# Edits to a minibinder against a maleylpyruvate isomerase domain protein

A surface that mixes arginines and histidines with small hydrophobic patches poses a chemical problem: a binder must cover nonpolar groups without stranding the polar ones beside them. Here that surface belonged to a mycothiol-dependent maleylpyruvate isomerase metal-binding domain-containing protein from Alphaproteobacteria. All structures and binding outcomes below were computed, not measured.

Target sequence: MSDLDLRRRELRERQGAGARYDAPEAPAEALDLMRRGAANFARILNDLSDAALCETVPRWLSRAHAVAMVGLQARAMCTALAALQRGENASGDIAWSVARSAIDVTASLPPRALRNLFAHSQVHLNVVLRDLRGEDWGIALESGGGPSWTIADIPHRRATTLWQAAADLENGAVLGRDLPFNSPGTGAD

Starting binder sequence: MKFKNEEEMLEAMAEFFDEKKEKYPEKWNSDSEEGIEFLAEVWQKMFDELFEDEDSEEIDKLLR

This is the structural model for those sequences.
Amino acid sequence: MSDLDLRRRELRERQGAGARYDAPEAPAEALDLMRRGAANFARILNDLSDAALCETVPRWLSRAHAVAMVGLQARAMCTALAALQRGENASGDIAWSVARSAIDVTASLPPRALRNLFAHSQVHLNVVLRDLRGEDWGIALESGGGPSWTIADIPHRRATTLWQAAADLENGAVLGRDLPFNSPGTGAD
Amino acid sequence: MKFKNEEEMLEAMAEFFDEKKEKYPEKWNSDSEEGIEFLAEVWQKMFDELFEDEDSEEIDKLLR
Repeated sequence: MSDLDLRRRELRERQGAGARYDAPEAPAEALDLMRRGAANFARILNDLSDAALCETVPRWLSRAHAVAMVGLQARAMCTALAALQRGENASGDIAWSVARSAIDVTASLPPRALRNLFAHSQVHLNVVLRDLRGEDWGIALESGGGPSWTIADIPHRRATTLWQAAADLENGAVLGRDLPFNSPGTGAD
Repeated sequence: MKFKNEEEMLEAMAEFFDEKKEKYPEKWNSDSEEGIEFLAEVWQKMFDELFEDEDSEEIDKLLR
């Protein structure tokens, strides 16, 4: 047995059956739409200059506000998912409704920090969703009077956010296609 | 733990993406469905190579 095979066995024993989207309960089509949405958003964000992030677009005071909303939503989803996995309550309204005041504060971050927020928060959300077990997908999120949601609804909601936000960023943009992904030096020395 | 802090993780991600961009610049710059699928595959490959053994708690610790 190879060292790789041993590590895979150890991982399976630690995480249990059904991890890694293996469960039939996992919303495969929504997860694929989310995966493609994240890649598309990342490409457009990477192609935008720091100056372009500061520009106003029809739906946002600046592109930075849209990026802030996208990053904060992933953090909220991760927080809600963690609480639900511990057997605690979480509200669907809070998990993907990001407060305008939080968006405004976060949008004031330097462009490099804003790009890093997206990269880190999307990776974190991907890890949380990857490691859900089959029974987790049906766990309910509380609603303050709106429709009842489950964890299985999160991937589609995230996908919708990512595709709409990518379109918002692209409106009127001059894209800098030669910029490296998450240009660590852009906007910093 | 594979990464000591958030900066190290982000640098590894950037290096991975820069390598793929240099190898396949025409696909990287494409708006087509094929180009989007290529980028989605690059993200998945990066995720598998850098985060296979990392769980949510470990990623969360890097934010701090």

The 64-residue binder had three helices. The first ran past target H120, V123 and F181, the second lay against target R36, A39 and R43, and the third met target H120, H124 and V127.

## Trial 1: M to L at position 13, E to A at position 33

This pair made a much poorer predicted binder than the starting design. Binder M13, in the first helix, had rested on target V123, while E33, in the second, only grazed target R36. The variant could not be placed reliably. Branched leucine may have fitted less well than flexible methionine, but neither edit was tested alone.

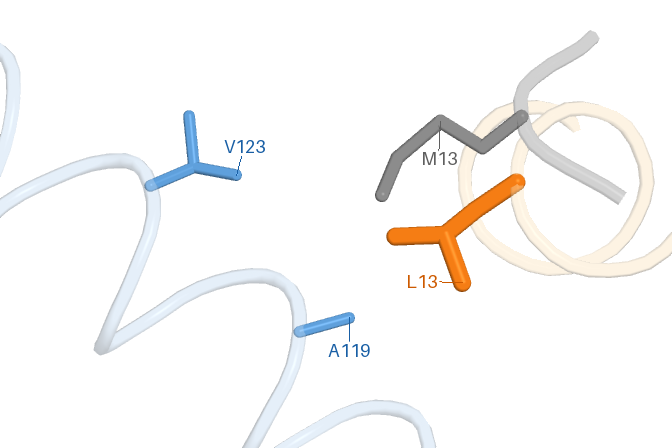
M to L at position 13 near target A119 and V123, with the old side chain gray, the new one orange and target residues blue. In every panel, a dashed line is a polar contact in that particular model; a bond that most other predictions lack is treated as absent in the text.

## Trial 2: L to P at position 39

Proline brought a large predicted loss. Binder L39 had leaned on target R43 from the second helix, and the variant found no dependable binding geometry. Proline lacks a backbone amide hydrogen, so it plausibly disturbed the helix.

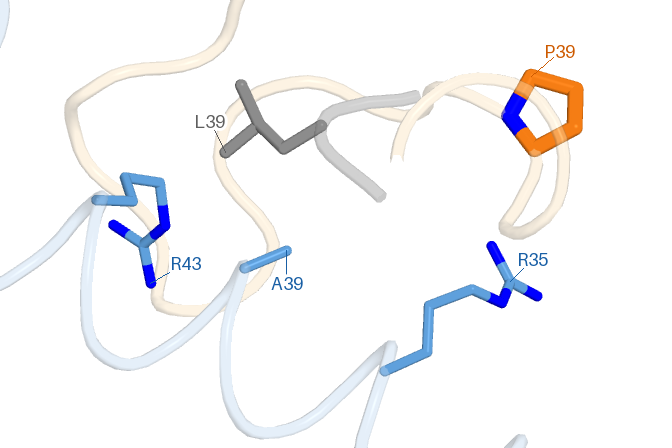
L to P at position 39, laid onto the earlier design's pose, with target R35, A39 and R43.

## Trial 3: E to Q at position 6, L to Q at position 62

The two glutamines were predicted to be severely damaging. Binder E6 had packed against and hydrogen-bonded to target H120, which L62 in the third helix merely brushed. With the new complex uncertain, removal of the acid could not be separated from removal of the leucine.

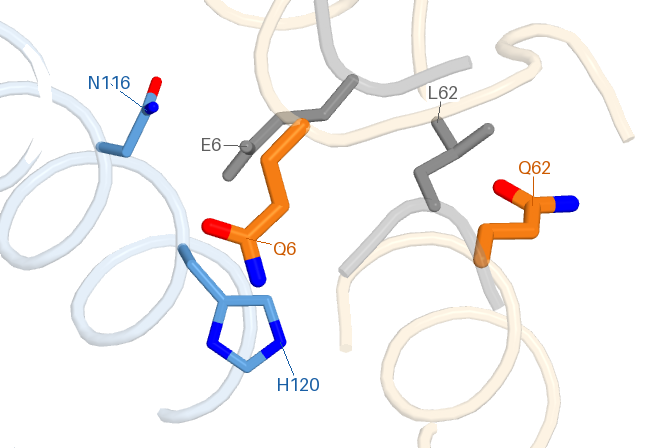
E to Q at position 6 and L to Q at position 62, with target N116 and H120.

## Trial 4: D to N at position 18, F to I at position 47

This variant scored far above the starting design, and both edits were carried forward. Binder D18 had touched target P180; N18 also reached F181 and hydrogen-bonded to its backbone. An amide can donate a hydrogen bond where a carboxylate cannot, which may have helped. In the second helix, binder F47 had covered target N126, V127 and R130, whereas the smaller I47 settled on V123. Binder S56 also gained a backbone hydrogen bond to target H124. Neither edit could take sole credit.

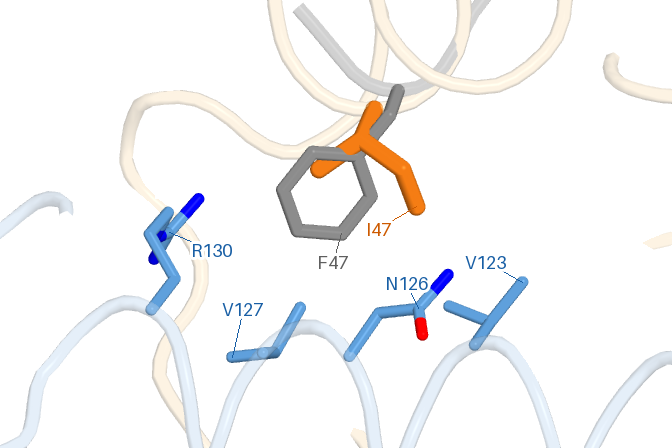
F to I at position 47, with target V123, N126, V127 and R130.

## Trial 5: A to V at position 14, F to Y at position 51

The result scored far below the best design so far. Binder A14, in the first helix, had just reached target F181 and N182. Loop residue F51 had lain against target V123, its backbone hydrogen-bonded to R130. No trustworthy complex emerged. Extra bulk at position 14 or a hydroxyl near a nonpolar patch could have been responsible.

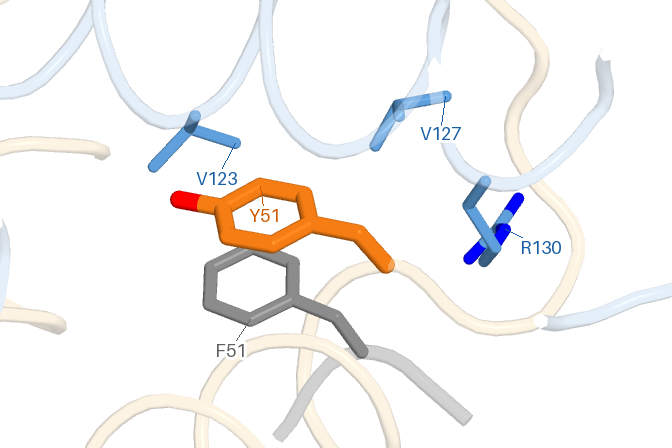
F to Y at position 51, with target V123, V127 and R130.

## Trial 6: F to Y at position 51, I to R at position 59

A large predicted loss followed. Binder I59, in the third helix, had nestled against target H120, H124 and V127. Arginine brought a long, charged side chain to that snug position, and the binder's placement became unreliable. Because tyrosine again replaced F51, the arginine's own effect remained unknown.

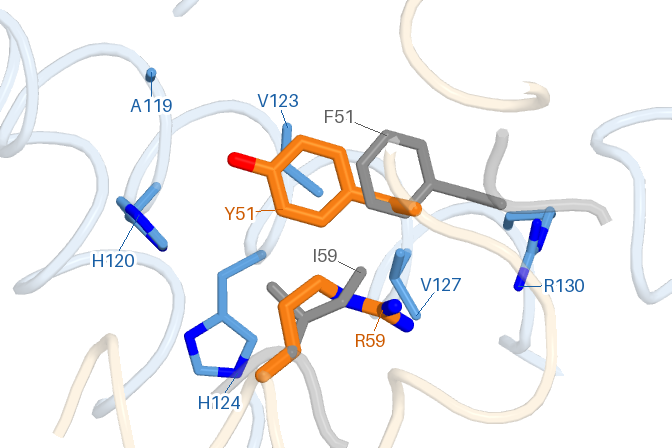
I to R at position 59 and F to Y at position 51, with target A119, H120, V123, H124, V127 and R130.

## Trial 7: D to T at position 55

Threonine gave a better predicted binder and was kept. Binder D55, in the loop before the third helix, had skimmed target V127 and D131; T55 skimmed only V127. Neighbouring S56 gained contact with target V128 and lost a hydrogen bond to H124. Removing an acid from beside target D131 may have eased repulsion.

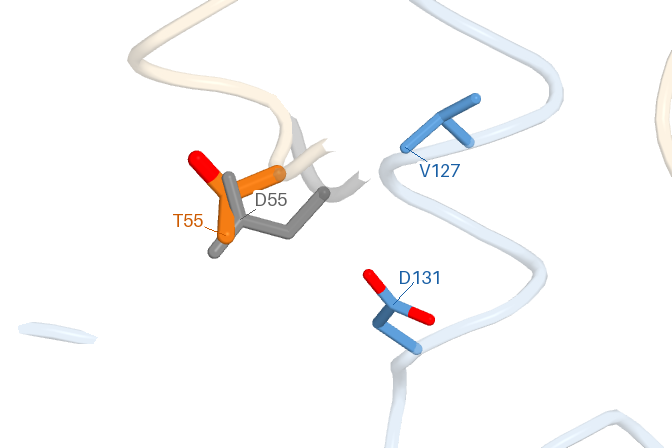
D to T at position 55, with target V127 and D131.

## Trial 8: F to V at position 51, L to Y at position 63

Together these were predicted to be highly damaging. Valine shrank the side chain covering target V123, while tyrosine enlarged the one touching target H120 from the binder's third helix. Either might have spoiled the fit, and the modelled complex was too uncertain to say.

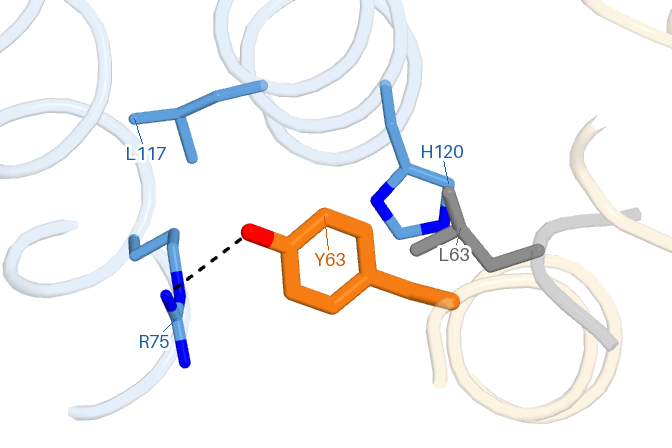
L to Y at position 63, with target R75, L117 and H120.

## Trial 9: N to D at position 29, L to N at position 39

The pair was predicted to be tolerated but was not retained. Binder loop residue N29 had grazed target R177, whereas D29 sat near the like charge of target D47. Binder N39 kept only faint contact with target R43 and A39. Binder W43 gained target V123, while F17 and N18 lost contacts with target P180 and F181 between them. Leucine thus appeared dispensable at position 39.

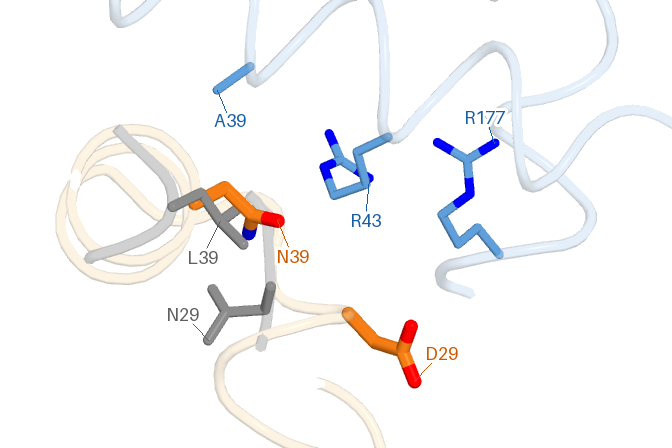
N to D at position 29 and L to N at position 39, with target A39, R43 and R177.

## Trial 10: E to D at position 6, D to S at position 31

This variant scored level with the best design so far and was set aside. The shorter D6 preserved both packing and hydrogen bonding with target H120. In the binder loop, S31 gave up a salt bridge to target R177 but escaped the like charge of E170, and binder residues 28 to 30 formed backbone hydrogen bonds to target R43. These changes may have offset one another.

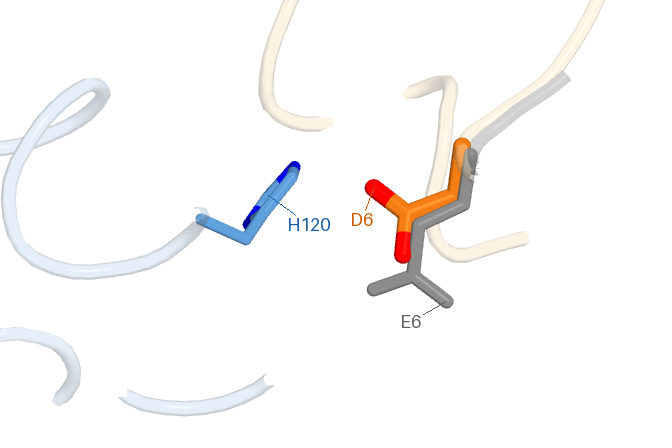
E to D at position 6, with target H120.

## Trial 11: F to I at position 51

This single edit produced a far poorer predicted binder. With the ring that had covered target V123 gone, no credible binding arrangement remained. Isoleucine is also hydrophobic, so phenylalanine's flat shape and reach probably mattered. The tyrosine and valine variants were consistent with a closely fitted site, although both carried other edits.

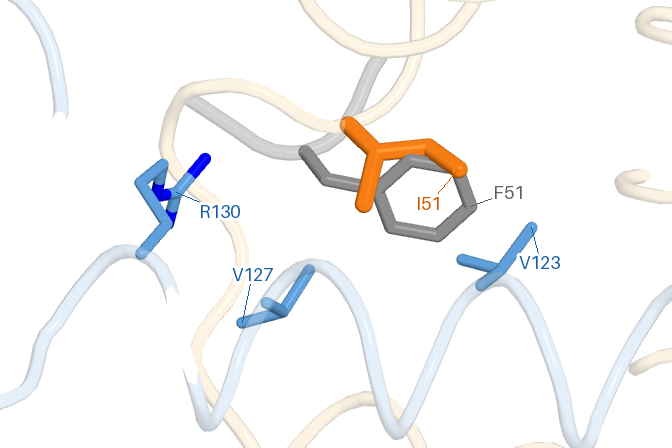
F to I at position 51, with target V123, V127 and R130.

## Trial 12: L to P at position 39, L to M at position 62

The predicted loss was large. Binder P39 left target R43 and only brushed A39, while M62 stayed as marginal to target H120 as leucine had been. Binder K21 traded backbone partners at target R177 and L179 for a salt bridge to D47. Since proline had been damaging alone and asparagine tolerated in a pair, helix distortion was the likeliest cause.

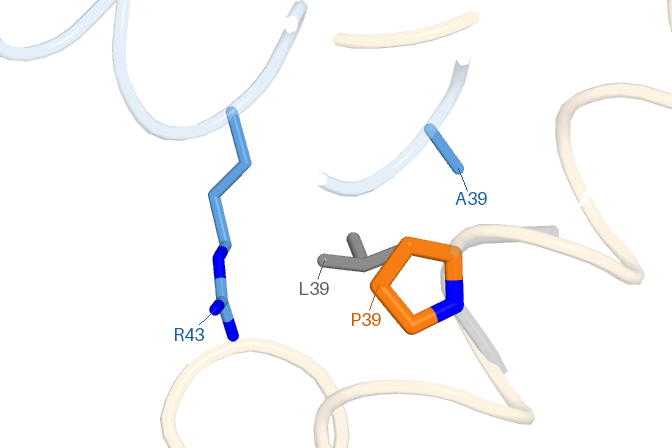
L to P at position 39, with target A39 and R43.

## Trial 13: N to I at position 18, A to G at position 40

These edits scored below the best design so far. Binder I18 could not donate asparagine's side-chain hydrogen bond and made no lasting target contact. In the second helix, G40 lacked the methyl group that had met target R36. The binder shifted, F17 left target F181, and E7 and K21 formed salt bridges to target R112 and D47. Either edit might have started that movement.

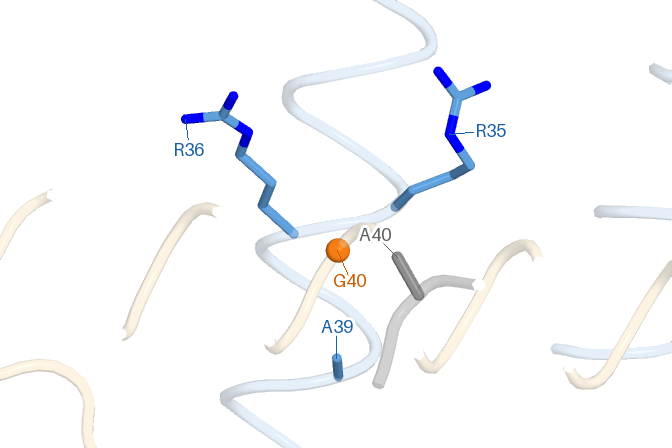
A to G at position 40, with target R35, R36 and A39.

## Trial 14: F to Y at position 17, L to E at position 39

The combination was predicted to be damaging. Binder E39 retained contact with target R43 and added a salt bridge. However, Y17 hydrogen-bonded to target N46 instead of resting on F181, and N18 lost its hold on target P180 and F181. That loss may have contributed, although similar contacts had disappeared without penalty in trial 9.

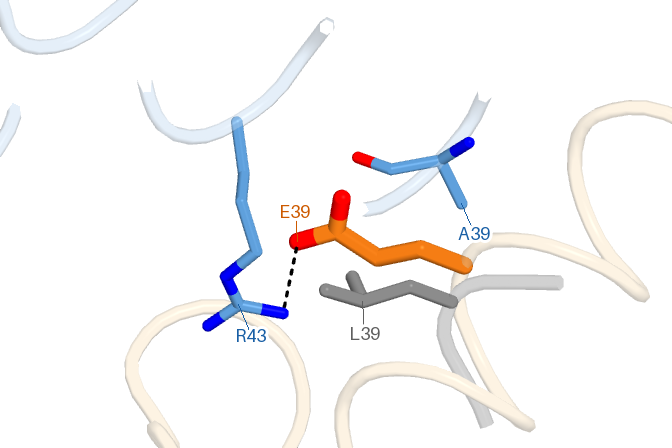
L to E at position 39, with target A39 and R43.

## Trial 15: E to M at position 54, D to E at position 60

Both edits were carried forward after a predicted gain. Binder loop residue 54 kept its backbone hydrogen bond to target R130, and the longer E60 met target H124 as D60 had. A few contacts lapsed elsewhere, including binder E37 against target R36. The contacts did not explain the improvement.

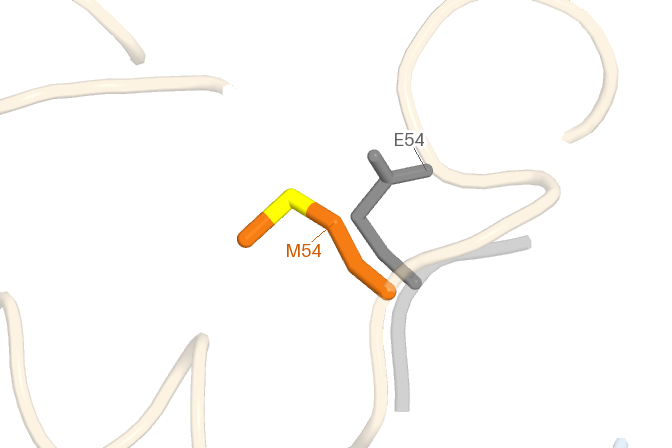
E to M at position 54, with no target residue close enough to be drawn.

## Trial 16: S to Q at position 30, E to T at position 60

This was a poorer predicted binder. Binder loop residue 30 still only grazed target R43, while T60 replaced packing on target H124 with a hydrogen bond. Binder N29 gained contacts with target R43 and D47. An acid may have suited the histidine better, but the pairing left that unresolved.

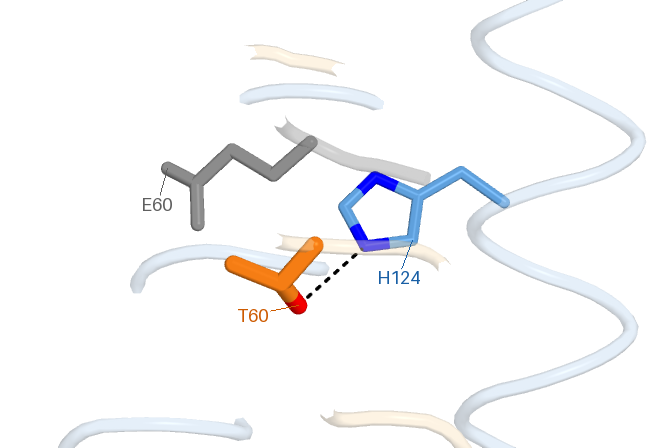
E to T at position 60, with target H124.

## Trial 17: E to S at position 37, I to V at position 47

There was little predicted change, and neither edit was kept. Binder S37 hydrogen-bonded to target R36, which E37 had by then scarcely reached. Binder I47 had come to rest on target N126, whereas the shorter valine touched it and its neighbours only lightly. A small gain may have balanced a small loss.

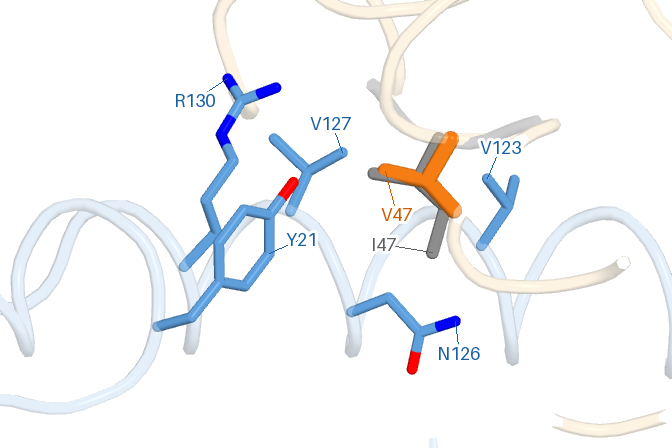
I to V at position 47, with target Y21, V123, N126, V127 and R130.

## Trial 18: A to I at position 14, L to R at position 62

The variant scored below the best design so far. Binder I14 brushed target N46 and R112 instead of F181, and R62 held no stable contact. The binder moved, losing the E6 hydrogen bond to target H120 and the contacts of F17 with target F181 and N18 with P180. Bulk at position 14 may have displaced the first helix, though the arginine could also have contributed.

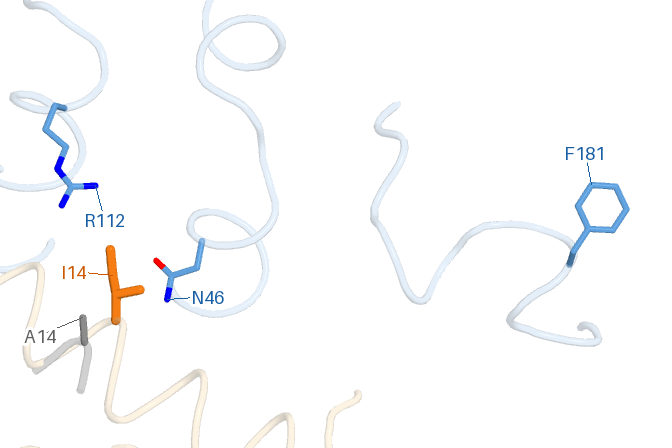
A to I at position 14, with target N46, R112 and F181.

## What the predictions favored

The best design overall came from trial 15 and carried N18, I47, M54, T55 and E60. It was a far better predicted binder than the start, with a confidently modelled interface.

Final binder sequence: MKFKNEEEMLEAMAEFFNEKKEKYPEKWNSDSEEGIEFLAEVWQKMIDELFEDMTSEEIEKLLR

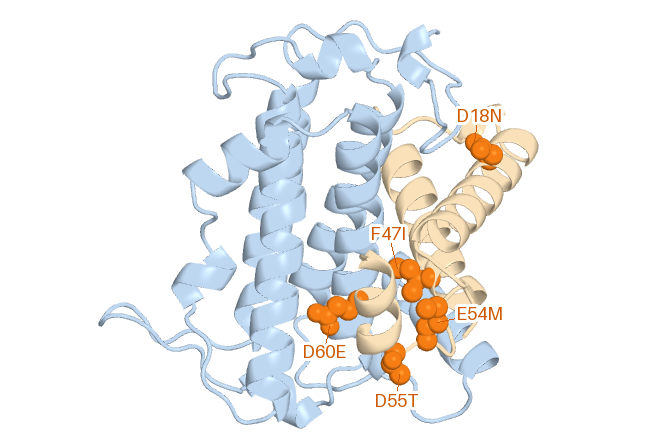
The final complex, with the target pale blue, the binder pale orange and side chains that differ from the start as orange spheres.

The predictions favored nonpolar cover for the target helix bearing H120, V123 and V127, supplied by binder M13, F51, I59 and L63. Phenylalanine at position 51 had the clearest support. Binder W43, never edited, lay against target A39, A42, F118 and Q122.

Around this core, the favored designs had acids at binder positions 6 and 60 beside target H120 and H124, and F17 with an amide at position 18 against target P180 and F181. They also had a medium aliphatic residue at position 47 and threonine rather than aspartate at position 55. Only that last preference was isolated by a single edit.

The predictions argued against proline at position 39 and replacement of F51. Less certainly, they disfavored larger residues at position 14, glycine at position 40 and arginine at position 59. A new salt bridge or hydrogen bond did not by itself ensure a predicted gain.